A tryptophan on a helix of the target, with a run of aspartates and a glutamate nearby, marked the binding site in this case. The target was an aminoglycoside phosphotransferase domain-containing protein from the fungal order Eurotiales, and the binder was a helical miniprotein of 76 residues. All structures and effects described here were computed, and none was measured by experiment.

Target sequence: MDYIDGEPLDGCWGDLSDEQKLDIAKQTAQMIIEMQSIKLLEPGPIGGGPCRGRFFTHYSVGPFKDVSEFEGWFNHKPSPFKFTQFVLTHQDISPRNLILDRTGLVWLVDWADAGSYPPAFEAAALWSQSQFVDFNDMVLSLLPRYPLEEQQLDSIGYGLSIAALA

Starting binder: MKELLRRLLEAIYKIPDPEQRRRSAEYAKEALRTDDKAEISAIVTEMKLVLWGVKDEGVKAGIFNWVRQVEWAAAA

Structure prediction before any mutation:
């Protein structure tokens, strides 16, 4: 992504007005909704290789042969809960990766962890972060939610990512 | 559900600002007076408008951990 003339939000979020914060959350949620309209067939990085992101950081896992193997990583056995869709997912949306430009537009950077994952993964990546909790919740409040998948990710995410999530 | 709401109320009492603490606690107490999950979800949505303004980041993070669990339970 080309350089954007603006300021990362982690440096300015606390000084913004409530109206500015809500507008930024709306722009961010719209980006996520647009990304999730891009349906993909299999989990993992777009170009292949091991899965990346908060749920995989301590482990070199994947590529997965099929959806069932991917599910097995998270469920440790077949379960009634299945991932039925995969979408373009960033996995690291946070104020440090959002640039507020001079016109008030927000730009998402640092796509290193991006790939094809179930829609719940973006929500889980947001609520699992311990900083900028108001930002995370504002964005989450504007998204479609997947409570069962999110709860399952919560139950295993701590054990998989504890060193990465401080 | 009632245990989750009690834990949320305990976390709310750590809010430094007295008005934010009072308003948020009233919402949590209102949620404790009903078993209707849709009503609880609506109350928590209104509570979050106050909670977003809490300045102490550690207290806020602790509160939202319980908010998330209440929201999941209300959706189940």
């Amino acid at each position: 992504m080309d350089y954007i003339d603006g300021e990362p939000l982690d440096g300015c979020w606390g000084d913004l007005s409530d109206e500015q914060k809500l507008d930024i959350a709306k722009q961010t949620a719209q980006m996520i909704i647009e990304m999730q309209s891009i349906k993909l067939l299999e989990p993992g990085p777009i170009g292949g290789g091991p899965c990346r992101g908060r749920f995989f950081t301590h482990y070199s896992v994947g590529p997965f042969k099929d959806v069932s193997e991917f599910e097995g990583w998270f469920n440790h056995k077949p379960s009634p809960f299945k991932f039925t869709q995969f979408v373009l997912t960033h996995q690291d949306i946070s104020p440090r990766n959002l640039i507020l430009d001079r016109t008030g537009l927000v730009w998402l950077v640092d796509w290193a962890d991006a790939g094809s994952y179930p829609p719940a993964f973006e929500a889980a990546a947001l609520w699992s972060q311990s900083q900028f909790v108001d930002f995370n919740d504002m964005v989450l409040s504007l998204l479609p939610r997947y409570p069962l998948e999110e709860q399952q990710l919560d139950s295993i995410g701590y054990g998989l990512s504890i060193a990465a999530l401080a | 559900m009632k245990e989750l709401l009690r834990r949320l109320l305990e976390a709310i009492y750590k809010i430094p600002d007295p008005e934010q603490r009072r308003r948020s606690a009233e919402y949590a107490k209102e949620a404790l007076r009903t078993d209707d999950k849709a009503e609880i979800s609506a109350i928590v949505t209104e509570m979050k408008l106050v909670l977003w303004g809490v300045k102490d980041e550690g207290v806020k993070a602790g509160i939202f951990n319980w908010v998330r669990q209440v929201e999941w339970a209300a959706a189940a």

That tryptophan, W127, lay against R68 and W72 of the binder's fourth helix. W72 also reached the target's P147, E150, Q151 and D154. Along the same helix, the binder's K60 formed a salt bridge with D134, and F64 rested on V133 and D137. From the third helix, K48 and W52 converged on the target's D137. Each round edited the template, meaning the best design so far.

Once G53K and Q69R were in the sequence, in the first round, predicted affinity was higher. Neither original residue had held a steady contact. Now K53, on the third helix, formed a salt bridge with the target's D18, and R69, on the fourth, formed one with D154. Both put positive charge beside a carboxylate, though their contributions could not be separated. The pair entered the template.

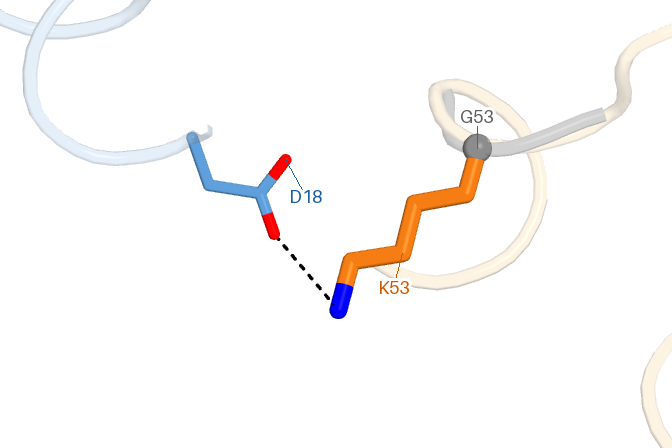
G53K beside the target's D18, with the old side chain gray, the new one orange and target residues blue. Each close-up shows one of several predicted models, with close polar atoms joined by dashes; the text follows the consensus of the predictions, so the two can differ.

The outcome of E57I with R68F was a large predicted loss of binding, and the model could no longer place the binder reliably. E57 had sat near the like-charged D134 of the target, so its removal looked harmless. R68 had lain against W127, and a phenyl ring there may have been a poor substitute for a flexible cation amid acidic residues.

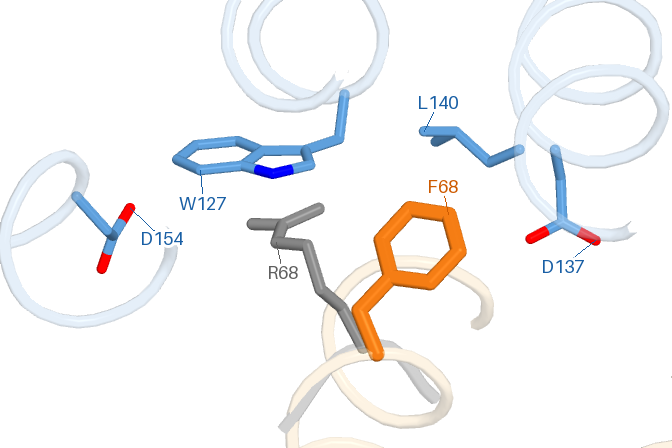
R68F overlaid on the template's pose, with target residues W127, D137, L140 and D154.

E57N, N65K and A75M together were computed to be favorable. N57 shed the charge near D134, lay against the target's Q131 and hydrogen-bonded to its backbone. M75, near the binder's C-terminus, kept alanine's contact with P147 and extended to R145, while position 65 made no lasting contact before or after. Less repulsion and wider packing were both plausible causes. All three edits were carried forward.

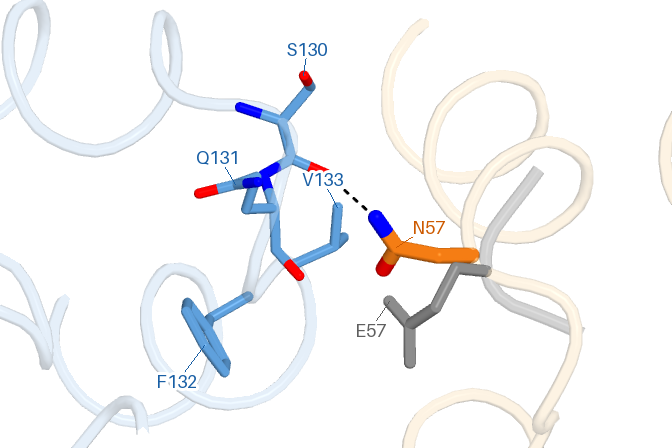
E57N with the target's S130, Q131, F132 and V133.

With K48L and F64M made, binding would probably have been severely compromised. No dependable pose emerged. Leucine could supply neither K48's salt bridge to the target's D137 nor its hydrogen bond to S141, and methionine replaced the flat ring that had covered V133 and D137.

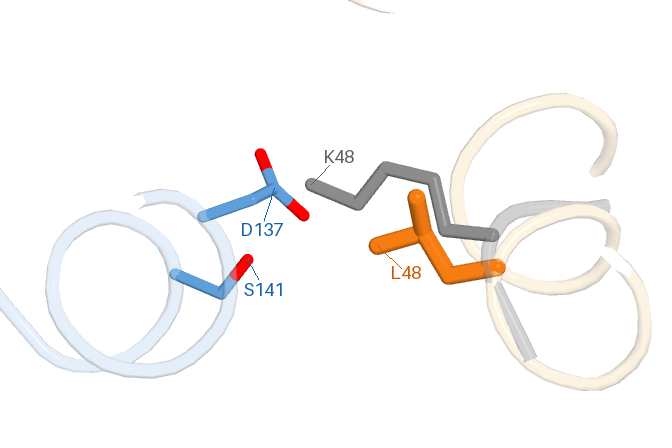
K48L overlaid on the template's pose, with the target's D137 and S141.

N57K and R69L probably left the binder holding the target far less tightly, and its position became uncertain. Lysine may have been too long to reproduce asparagine's hydrogen bond to the Q131 backbone. R69 only grazed the target's D154 in this template, but leucine removed any electrostatic attraction as well.

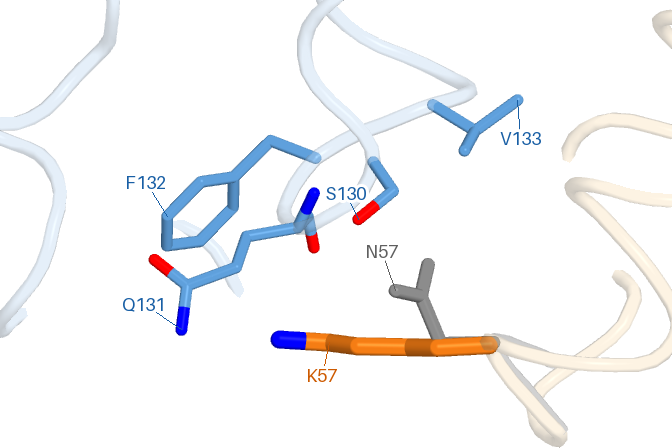
N57K overlaid on the template's pose, with target residues S130 to V133.

Once A61F, W72K and M75E were introduced, predicted affinity was much lower, with no convincing complex. W72 had spread across the target's surface from W127 to D154 and hydrogen-bonded to E150, a footprint that a slender lysine could hardly fill. The round also put charge where M75 had packed, and a bulky ring where A61 had just brushed V133.

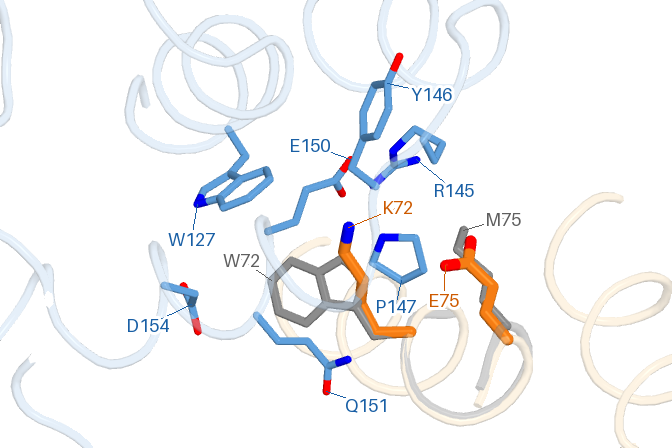
W72K and M75E overlaid on the template's pose, with target residues including W127, R145, P147 and E150.

The result of R69D, E71Q and M75V was a large loss of modelled binding, although the binder still docked. D69 made no steady contact and presumably disfavored the nearby D154 of the target. V75 kept P147 but no longer reached R145. Q71 removed a like charge near D137 and touched W127 only lightly. Elsewhere, the hydrogen bonds from the binder's K48 to S141 and from W72 to E150 disappeared.

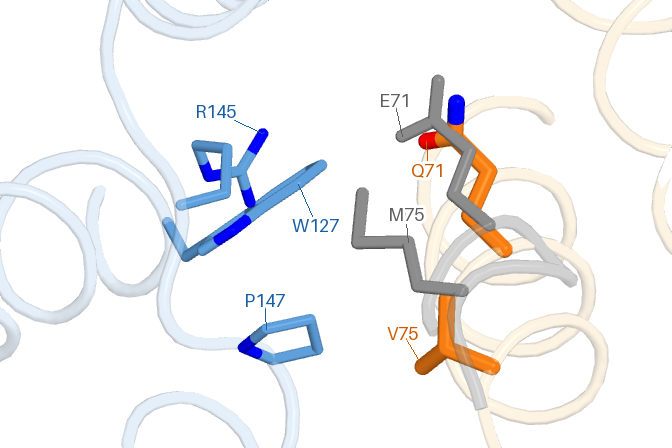
M75V and E71Q with the target's W127, R145 and P147.

F64L with R69A was predicted to be strongly unfavorable and gave no trustworthy pose. Leucine kept position 64 hydrophobic but offered less surface to the target's V133 and D137, while alanine withdrew the positive charge near D154. Either change could have been responsible.

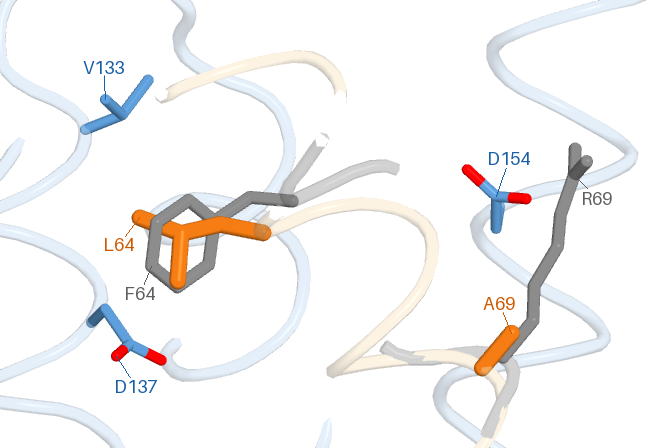
F64L and R69A with the target's V133, D137 and D154.

Had K48H, N57D and R68L been adopted, binding would probably have suffered badly, and the model settled on no clear arrangement. Histidine, shorter than lysine and mostly neutral, was an unlikely partner for the target's D137. D57 restored negative charge near D134, and L68 replaced the arginine lying on W127. All three edits made the binder less positive against an acidic surface.

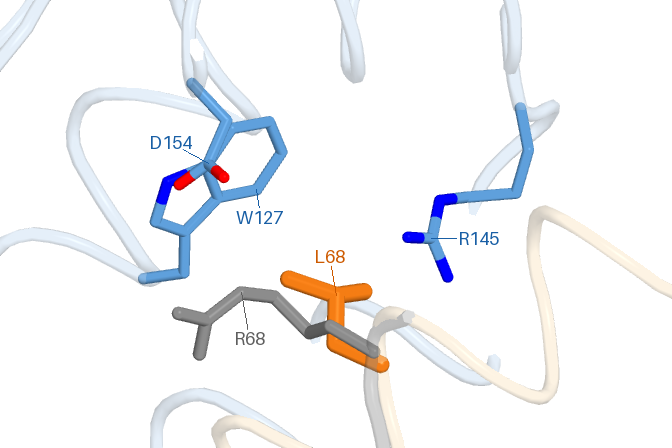
R68L overlaid on the template's pose, with the target's W127, R145 and D154.

In all likelihood, K48D and W72S left the binder much more weakly bound. Its placement was again unresolved. Aspartate put a like charge where K48 had paired with the target's D137, and serine gave up nearly all the surface that W72 had presented to W127, P147 and their neighbors.

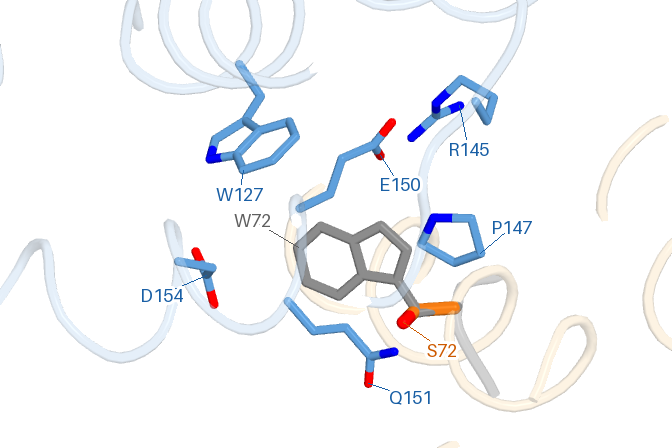
W72S overlaid on the template's pose, with target residues including W127, P147, E150 and D154.

With K53E, F64V and R69K in place, computed affinity fell steeply and no reliable pose remained. E53 reversed the charge that had paired with the target's D18, and valine was probably too small to cover V133 and D137. K69 preserved the charge near D154, but its own effect was masked by the other edits.

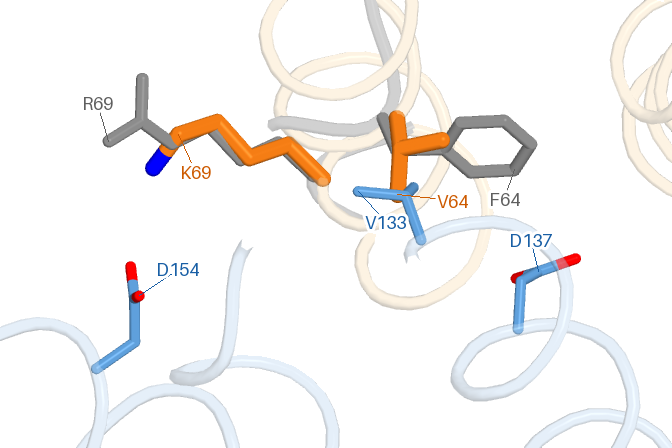
F64V and R69K overlaid on the template's pose, with the target's V133, D137 and D154.

The outcome of K53L, N57F and F64I was a heavy predicted loss, with the binding mode left in doubt. The new hydrophobic side chains at 53 and 57 could form neither the salt bridge to the target's D18 nor the hydrogen bond to Q131. Isoleucine, like the other replacements at 64, lacked an aromatic face.

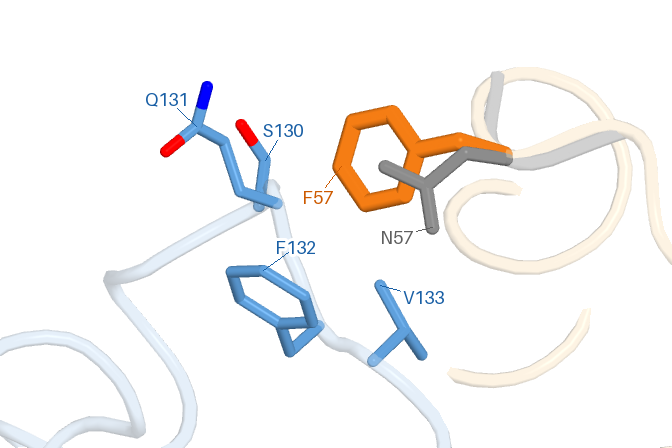
N57F overlaid on the template's pose, with target residues S130 to V133.

N57L, A61K and R68K were modelled as highly unfavorable, though a pose survived. K61 packed against the target's S130, and K68 stayed on W127 while gaining a salt bridge to D154. However, L57 lost the contact with Q131, and the binder's W72 came away from W127. The new contacts apparently did not make up for those given up.

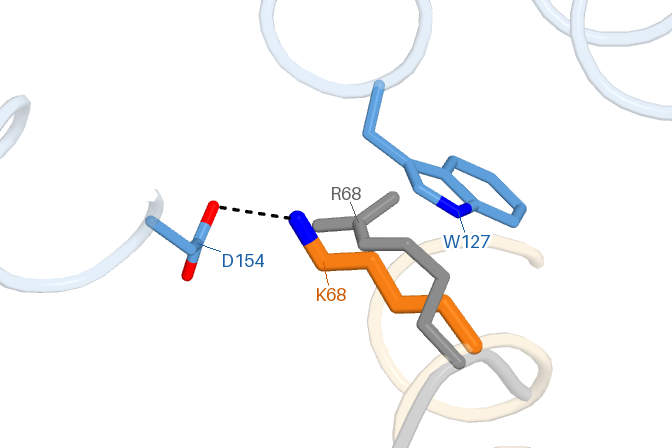
R68K with the target's W127 and D154.

If V50I, A73G and A74L were made, the calculation suggested, binding would be improved. None of these positions, one on the third helix and two on the fourth, touched the target steadily before or after, so their contacts did not explain the gain. A small adjustment of the binder's own packing was one possibility. The three edits joined the template, in which R69 again formed a salt bridge with the target's D154.

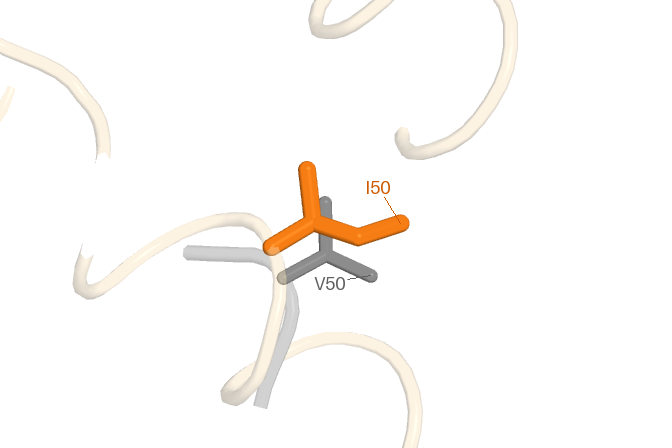
V50I, with no target residue close enough to be drawn.

K48I, F64L and E71M probably loosened binding greatly, and the complex could not be modelled with confidence. M71 removed the like charge near the target's D137, but I48 abolished the salt bridge to that same aspartate and L64 took away the ring resting on it. Any relief of repulsion seemed to be outweighed.

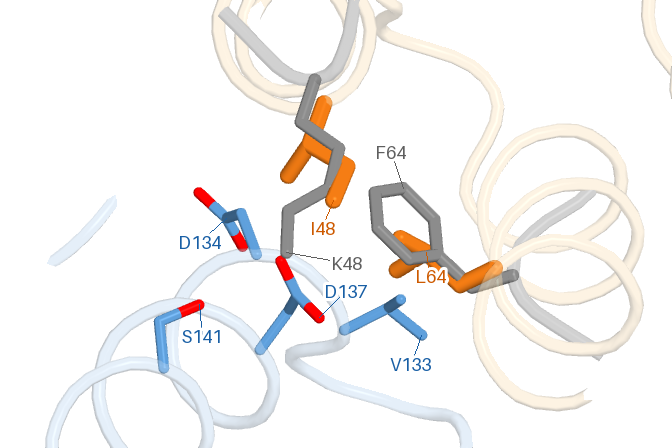
K48I and F64L overlaid on the template's pose, with the target's V133, D134, D137 and S141.

Once K53R and R69L were in the sequence, predicted affinity was far lower, although the binder stayed docked. R53 preserved the salt bridge with the target's D18, and K48 even gained packing against D137. L69 lost the bridge to D154 and found no other partner, making it the likelier cause.

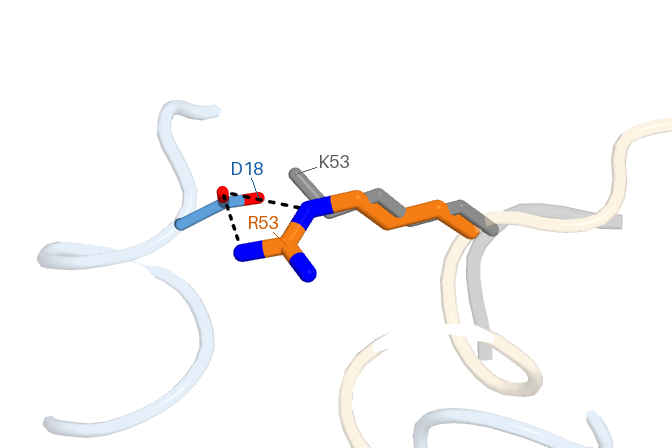
K53R beside the target's D18.

The best design was therefore the template from round fourteen, which carried V50I, G53K, E57N, N65K, Q69R, A73G, A74L and A75M. It was predicted to bind far better than the starting design, with a confidently modelled interface.

Final binder: MKELLRRLLEAIYKIPDPEQRRRSAEYAKEALRTDDKAEISAIVTEMKLILWKVKDNGVKAGIFKWVRRVEWGLMA

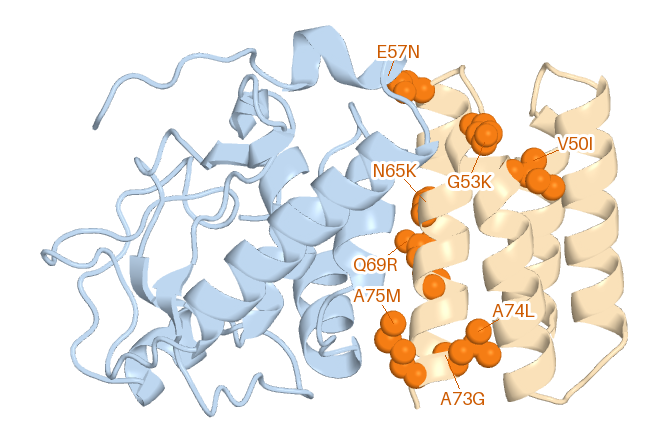
The final complex, with the target pale blue, the binder pale orange and the side chains that differ from the start as orange spheres.

For this target, the predictions favored aromatic packing flanked by long, positively charged side chains. The binder's W72 covered the patch around the target's W127 and P147, F64 covered V133 and D137, and W52 lay on D134 and M138. Around them, K48 paired with D137, K53 with D18, K60 with D134 and R69 with D154, while R68 lay on W127 and bonded to its backbone. Methionine at 75 reached R145 and P147. A small, neutral, polar residue appeared to suit position 57, although its contact with Q131 did not persist in the final model.

The predictions disfavored removing or reversing those positive charges, replacing the rings at 64 and 72, and placing large or hydrophobic residues at 57. Because every round combined edits, these preferences were inferences from recurring patterns, and the roles of W52 and K60, which were never edited, rested on their modelled contacts alone.